# Helical minibinder variants against a DNA packaging protein

This site on a DNA packaging protein posed a problem of mixed chemistry. Aromatic and aliphatic side chains lay among acidic, basic and small polar groups, so a binder had to cover greasy surface without stranding charges or hydrogen-bonding partners away from water.

Target sequence: MQLTAEELKLLKKHCKIDHNSEDDLLEIYYSWAFHEIASAVTDEPSKYIDWFKSHPLFARATYPLASYYFENRIAYLDRDLSLAPHMVLSTVHKLRGSFEQFLESENDEI

Starting binder, 73 residues: SAEELDMRASAYFVSMMIEALIKASGLEEDPLAKEYREVAERLKRGATPEVLEELKVLYKQVYARVEEKERQQ

Computed backbone of the complex, before any changes:
């Protein structure tokens, strides 16, 4: 999955980065965070990419998680890094409820 | 040095991501997984800029393969 220029700019603001030398690594951290959160919501995350990208709760979880991985990659070498911080977990719970309502609305046709 | 530690951390983190994607999607026999394992052996001998760049490319290729497999389900 590719980041748009706007998404990358926002991610860099979350990471407090003012240069371009790590753009490809930042895209990797974003795509990993995207998949971790989306796969916690559904078994078919790649099928609903547009729904996830359009949902403000998803962005609220994904950018901080990607920033968390970027800022704490050294802690991973020390085996202290949590892959799913507790603040992300509460947002995933809300996303699951919203996703279930979305699927129900797709099935509630006349 | 701080730069060397940062490069090493980045390389190992990307390597962990590739491994997790391969295992979760059952891609162990995919040619990309073989390429990854060869680069992972080089990583054990040292995190160089060349190794890190190869890992970044492999991550994008494996991620795209995972997305393709998920859409075909």
């Amino acid at each position: 999955m590719q980041l748009t220029a706007e998404e990358l700019k926002l991610l860099k603001k979350h990471c407090k980065i003012d240069h371009n030398s790590e753009d490809d690594l930042l895209e990797i951290y974003y795509s990993w965070a995207f998949h971790e959160i989306a796969s916690a919501v559904t078994d078919e995350p790649s099928k609903y990419i547009d729904w996830f990208k359009s949902h403000p709760l998803f962005a609220r979880a994904t950018y901080p998680l990607a920033s968390y991985y970027f800022e704490n990659r050294i802690a991973y070498l020390d085996r202290d890094l949590s892959l799913a911080p507790h603040m992300v977990l509460s947002t995933v719970h809300k996303l699951r409820g919203s996703f279930e309502q979305f699927l129900e609305s797709e099935n509630d046709e006349i | 040095s701080a730069e060397e530690l940062d490069m090493r951390a980045s390389a190992y983190f990307v390597s962990m991501m590739i491994e997790a994607l391969i295992k979760a999607s059952g891609l162990e026999e995919d040619p990309l997984a073989k390429e990854y394992r060869e680069v992972a052996e080089r990583l054990k001998r040292g995190a160089t800029p060349e190794v890190l760049e190869e890992l970044k490319v492999l991550y994008k290729q494996v991620y795209a393969r995972v997305e393709e497999k998920e859409r075909q389900q």

The binder met the target through helices 1 and 3. Every structure, gain and loss described here was a computational estimate, not a measurement. Each variant was built on and compared with the parent sequence, meaning the best design at that point, and its mutations were carried forward only if it became the new parent. Mutated positions always belong to the binder.

## Helix 3 and the target's N-terminus

The first variant combined R8->F and Y63->S. R8 had only grazed target L77, whereas Y63 had rested against target M1, S31 and H35 and hydrogen-bonded to the S31 backbone. The predicted outcome was a less stable complex. No reliable pose emerged, so loss of the tyrosine's contacts was only a plausible cause.

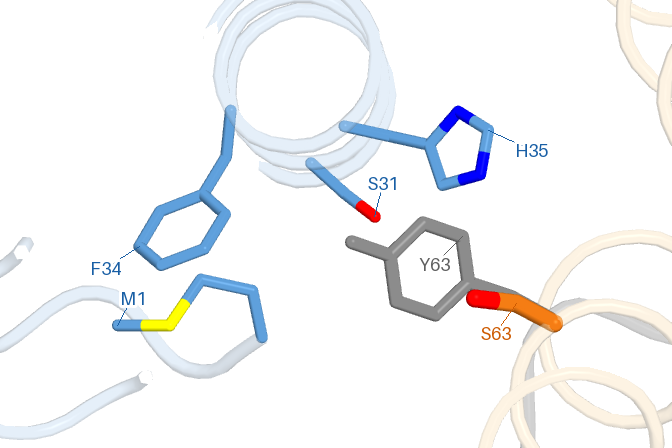
Y63->S beside target M1, S31, F34 and H35, with the old side chain gray, the new one orange and target residues blue. Dashes in these pictures mark polar contacts in a single prediction; a bond that most other predictions lack is treated as absent in the text.

K60->Y and E67->H replaced a lysine at the fringe of target D24, E27 and I28 and a glutamate that touched target M1 and S46 and hydrogen-bonded to the M1 backbone. The pair probably left the binder holding less tightly, according to the prediction. The geometry was too uncertain to show why.

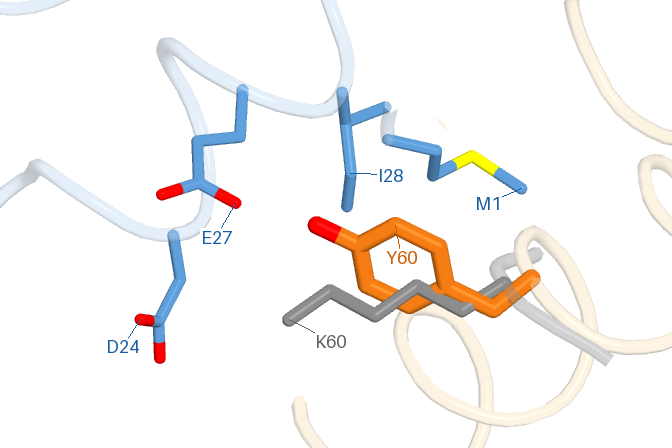
K60->Y with target M1, D24, E27 and I28.

## The target's R73 patch and S46 edge

D6->K, A9->G and M16->K were made together. D6 had formed a salt bridge with target R73 while lying near the like-charged target E22. A9 had nestled against target R73, I74 and L77, and M16 against target Y76. The predicted affinity far exceeded that of the parent sequence, and this variant became the parent.

K6 lay along target R73 and I74 despite the arginine's like charge, G9 made little contact, and K16 had no steady partner. Binder S10 traded its hydrogen bond to target R73 for contact with target L25. Relief of the repulsion with target E22 may have helped, but the contacts did not readily explain so large a gain.

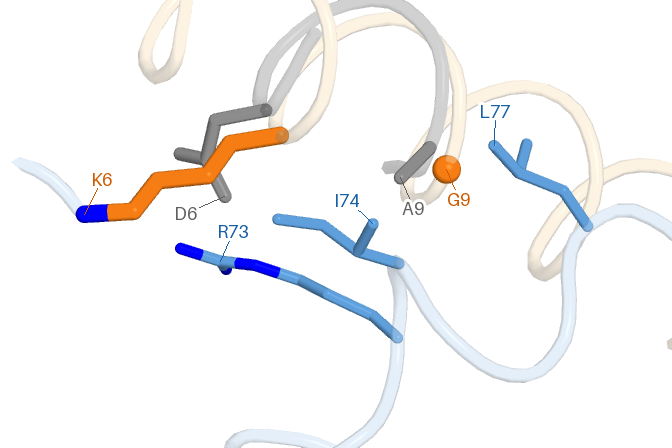
D6->K and A9->G with target R73, I74 and L77.

E67->D and Q73->S altered the binder's C-terminal end, where E67 had leaned on target S46 and the Q73 backbone had hydrogen-bonded to target K47. The computed call was worse. D67 kept the S46 contact and added a hydrogen bond, but S73 only skimmed target E44 and K47. The looser tail may have outweighed the new bond.

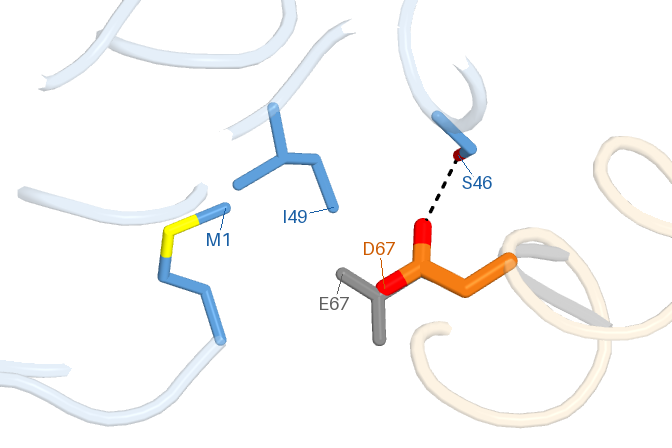
E67->D with target M1, S46 and I49.

G9->A and Y12->I changed a glycine that scarcely reached target R73 and L77 and a tyrosine lying on L77. With both included, the binder was expected to outbind the parent sequence, which it replaced. A9 again fitted against target R73, I74 and L77, and I12 retained L77. Binder S10 regained its bond to target R73, while binder K16 bonded to the backbone of target Y76 and L77. Alanine plausibly filled a small space and steadied the helix, though its effect was not separated from isoleucine's.

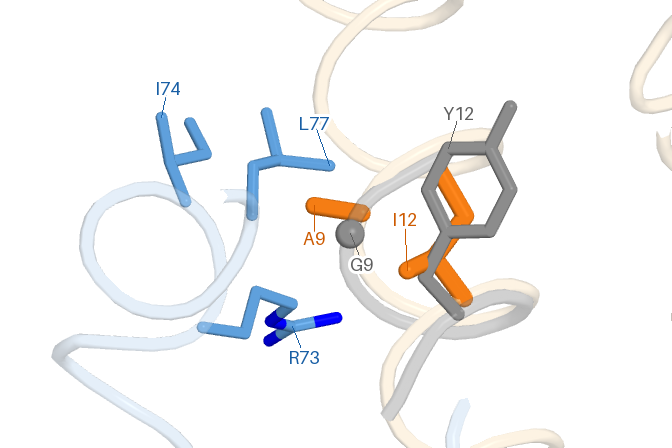
G9->A and Y12->I with target R73, I74 and L77.

## The target helix from D24 to H35

K56->I was paired with Y63->S. K56 had contacted target I28 and formed a salt bridge with target D24, and Y63 had covered target M1, S31 and H35. The modelled complex was greatly destabilized. I56 kept only I28, and S63 hardly reached M1. Losing both an ion pair and a broad aromatic contact was the likely cause.

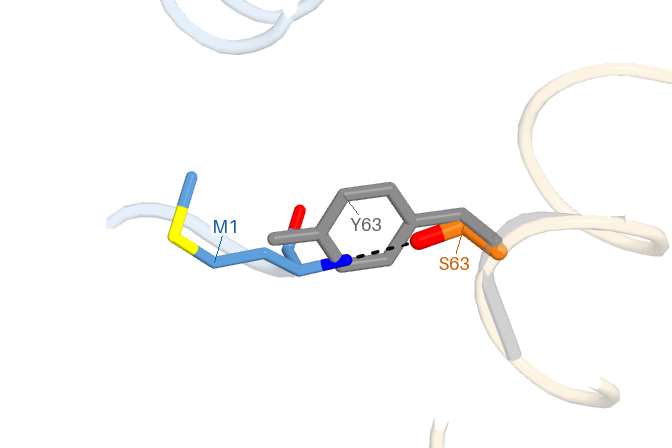
Y63->S near target M1, with the two binders superposed.

V14->N and Y59->N introduced two small amides. V14 had been marginal to target L25 and I28, while Y59 had sat on target I28, hydrogen-bonding to target S31 and the backbone of I28 and W32. Binding was predicted to be much less tight. There was no dependable pose, but asparagine offers little nonpolar surface and forms helices poorly, and either could have mattered.

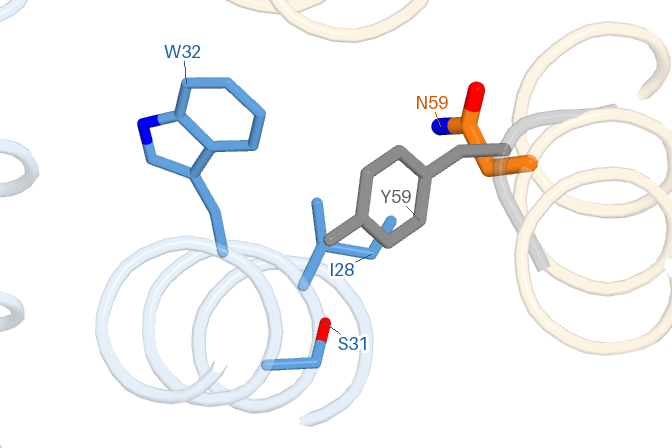
Y59->N with target I28, S31 and W32, with the two binders superposed.

A9->G and Y63->E removed the methyl facing target R73, I74 and L77 and the ring facing target M1, S31 and H35. The computed affinity trailed the parent's by a wide margin. E63 hydrogen-bonded to all three of the ring's partners, but G9 lost most of its contact and binder K16 lost its bonds to target Y76 and L77. The new polar bonds apparently could not repay the lost packing.

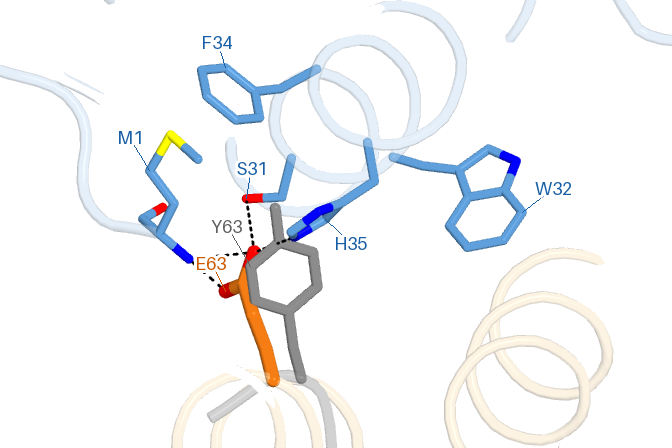
Y63->E with target M1, S31, W32, F34 and H35.

## Helix 1 and the target's tyrosine cluster

F13->Y, K16->E and L21->S all fell on helix 1. F13 had been surrounded by target Y29, Y69, R73, Y76 and L81. K16 had touched target L81 and bonded to the backbone of target Y76, L77 and R79, and L21 had met target W32. The predicted verdict was far worse. No trustworthy pose was available, although glutamate's inability to donate hydrogen bonds to backbone carbonyls offered one possible reason.

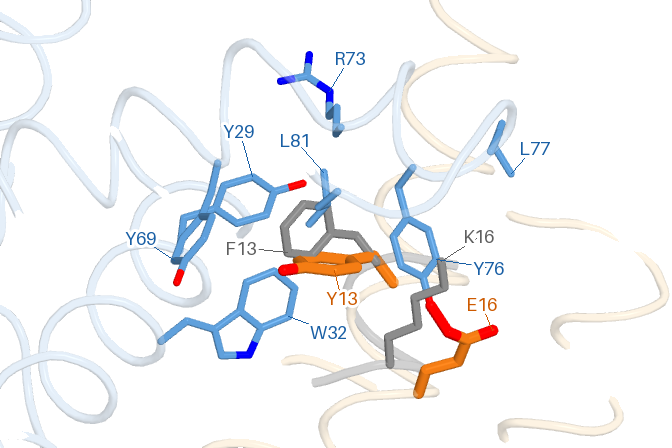
F13->Y and K16->E with target Y29, W32, Y69, R73, Y76, L77 and L81.

F13->M came with E53->Y and K56->R. F13 had occupied the tyrosine cluster, E53 had lain near the like-charged target D24, and K56 had paired with D24 and touched target I28. With these mutations, the binder was expected to underperform the parent sequence badly. M13 reached the same partners as phenylalanine, Y53 found none consistently, and R56 lay on target L25 and I28 without the salt bridge. The missing ring, the missing ion pair or both may have been responsible.

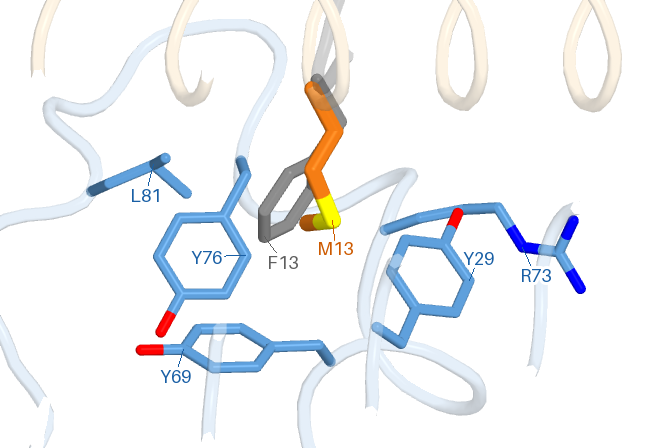
F13->M with target Y29, Y69, R73, Y76 and L81.

K6->Y and A9->T changed two neighbours of target R73, of which A9 had also touched target I74 and L77. The mutations were predicted to destabilize the complex. Y6 hydrogen-bonded to target E22 and T9 to target R73, yet binder K16 lost its bonds to target Y76 and L77. The added bulk may have shifted helix 1 at the expense of contacts farther along it.

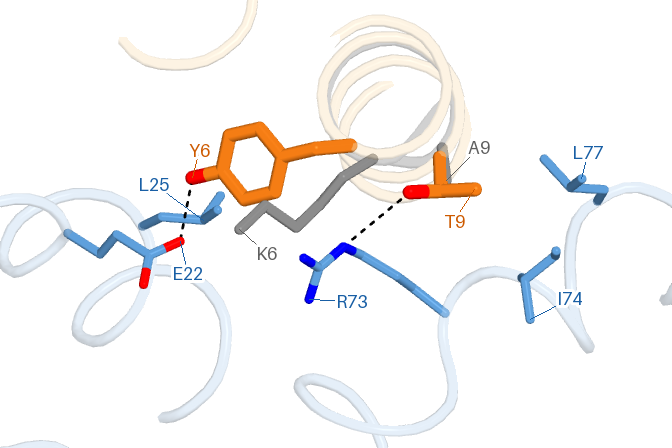
A9->T and K6->Y with target E22, L25, R73, I74 and L77.

## The two ends of the interface and its I28 centre

L5->V, I12->Y and E70->G spanned the site. L5 had touched target I74 and I12 target L77, while E70 had lain against target P45 and S46 and hydrogen-bonded to target H35 and S46. In the prediction, the binder held far less tightly. V5 and Y12 kept their partners, but G70 had none, and binder E67 and Q73 lost contacts too. This suggested that the end of helix 3 had loosened.

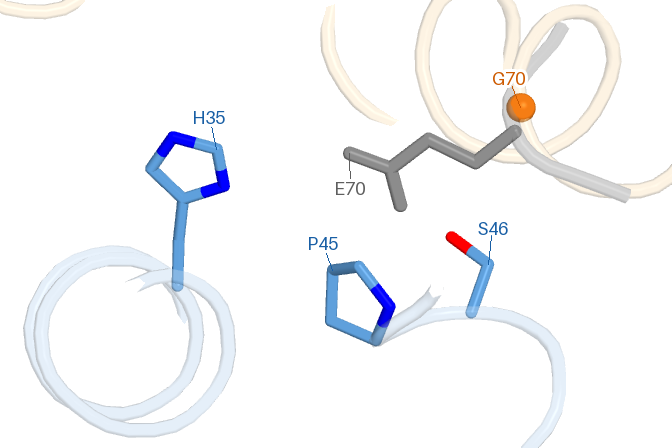
E70->G with target H35, P45 and S46.

Y59->E, K60->R and E67->I all lay on helix 3. Y59 had engaged target I28, S31 and W32, K60 had touched I28, and E67 had met target M1 and S46. The modelled affinity fell far short of the parent's. The binder could not be placed with confidence, though a carboxylate would plausibly suit the nonpolar target I28 poorly.

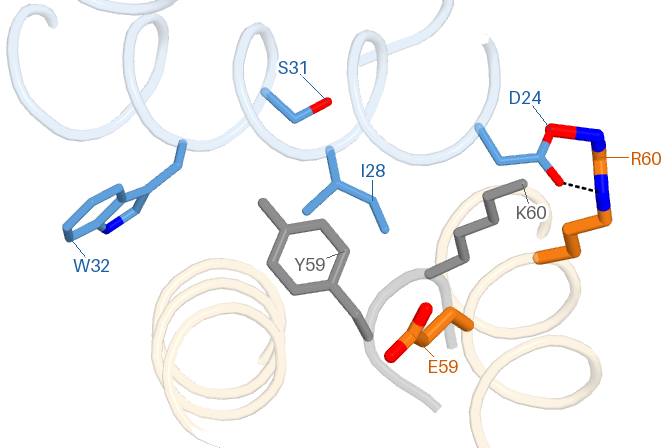
Y59->E and K60->R with target D24, I28, S31 and W32.

K6->Y, S10->E and E70->S replaced a lysine lying on target R73, a serine hydrogen-bonded to that arginine, and the glutamate bonded to target H35 and S46. The computed call was much worse. The pose remained unresolved. Serine may have been too short to bridge those two partners, but the helix 1 mutations could equally have contributed.

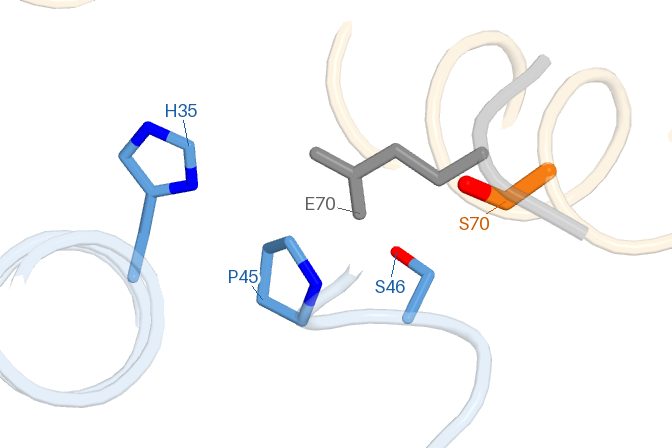
E70->S with target H35, P45 and S46.

## The surface around target W32

L21->V and R71->M changed a leucine on target W32 and an arginine that only brushed target S46, K47 and I49. With this pair, the binder was expected to underperform the parent sequence. V21 still met W32 and M71 settled against S46 and K47, but binder Y63 lost its target M1 contact and S31 backbone bond. Helix 3 may have been seated less well.

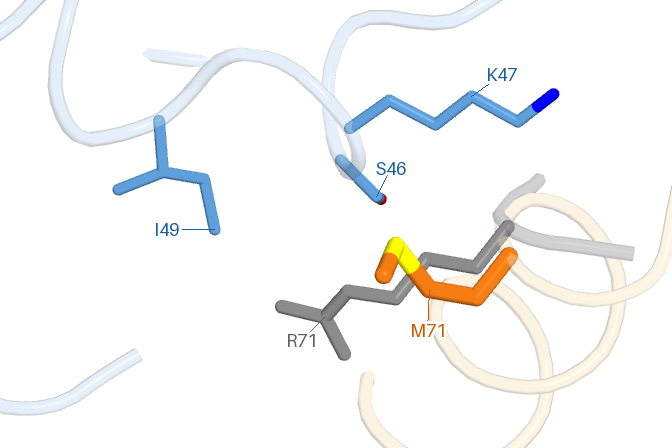
R71->M with target S46, K47 and I49.

L21->M and Y59->L replaced the same leucine on target W32 and the tyrosine spanning target I28, S31 and W32. The predicted outcome was a strongly destabilized complex. Without a credible pose the cause stayed open, though position 59 may have needed a flat ring as well as hydrophobicity.

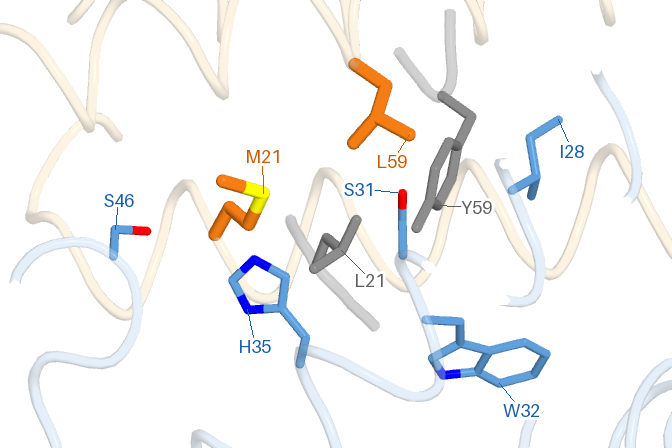
Y59->L and L21->M with target I28, S31, W32, H35 and S46.

A24->R and Y59->F lengthened a residue with no steady target contact and removed the hydroxyl from the tyrosine bonded to target I28, S31 and W32. The binder was predicted to hold the target more tightly, and this variant became the parent sequence. Binder R24 lay across target W32 and formed a salt bridge with target E36, while F59 rested on target I28 and S31. Arginine plausibly suited an indole beside an acid, and the hydroxyl appeared dispensable, but neither mutation was tested alone.

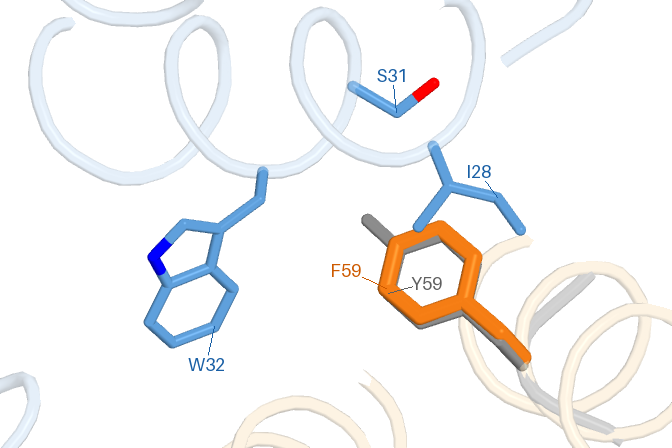
Y59->F with target I28, S31 and W32.

M17->L and Y63->D replaced a methionine against target Y29 and W32 and the tyrosine on target M1, S31 and H35. The computed affinity lagged far behind the parent's. The binder adopted a different pose, with L17 on target I28, Y29 and W32 and D63 in a salt bridge with target R73. Exchanging the ring for a short acid may have unseated helix 3.

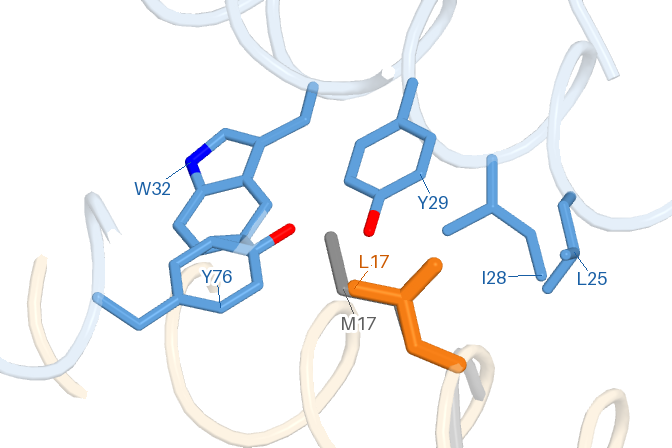
M17->L with target L25, I28, Y29, W32 and Y76, with the two binders superposed.

K16->I accompanied A20->W. K16 had bonded to the backbone of target Y76 and R79 and touched target L81, and A20 had faced target W32. The prediction came out far worse. I16 had no lasting contact, W20 gained no partner beyond W32, and binder F13 lost target L81. The missing amine or crowding by the indole could have explained the loss.

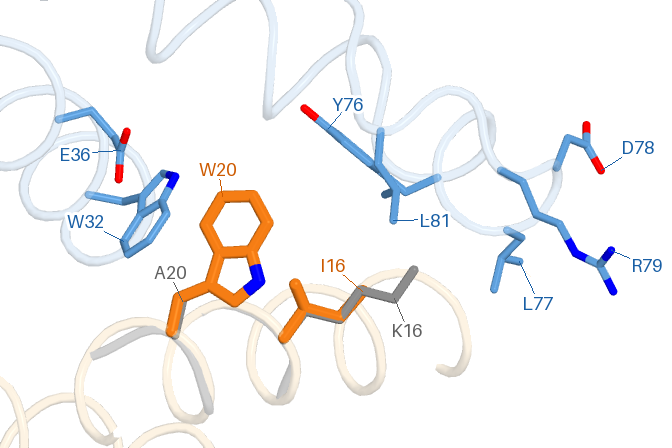
K16->I and A20->W with target W32, E36, Y76, L77, D78, R79 and L81.

## The whole interface

The best design was the A24->R and Y59->F variant, which also carried D6->K, Y12->I and M16->K. It was predicted to be far better than the start, and its interface was modelled with confidence.

Final sequence: SAEELKMRASAIFVSKMIEALIKRSGLEEDPLAKEYREVAERLKRGATPEVLEELKVLFKQVYARVEEKERQQ

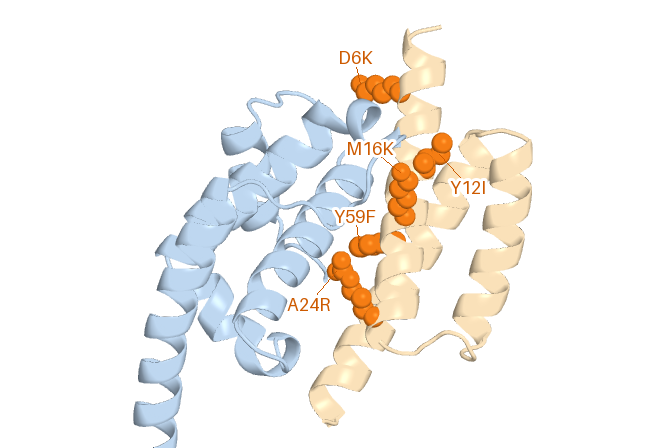
The final complex, with the target pale blue, the binder pale orange and side chains that differ from the start as orange spheres.

Because mutations came in groups, preferences at single positions remained inferences. On binder helix 1, the predictions favored a small alanine at 9 against target R73, I74 and L77, flanked by aliphatic residues at 5 and 12, and phenylalanine at 13 in the tyrosine cluster. Binder M17, A20 and L21 gave target W32 a nonpolar cover. Positive charges suited the margins, with lysine at 6 near target E22, lysine at 16 reaching the target backbone, and arginine at 24 beside target W32 and E36.

On binder helix 3, the predictions favored aromatic rings at 59 and 63 over target I28, S31 and H35, lysine at 56 near target D24, and glutamates at 67 and 70 by target S46. They disfavored variants that replaced the rings at 13, 59 or 63 with nonaromatic residues, shortened binder E70 or removed binder K16, as well as those with side chains larger than alanine at 9 or 20.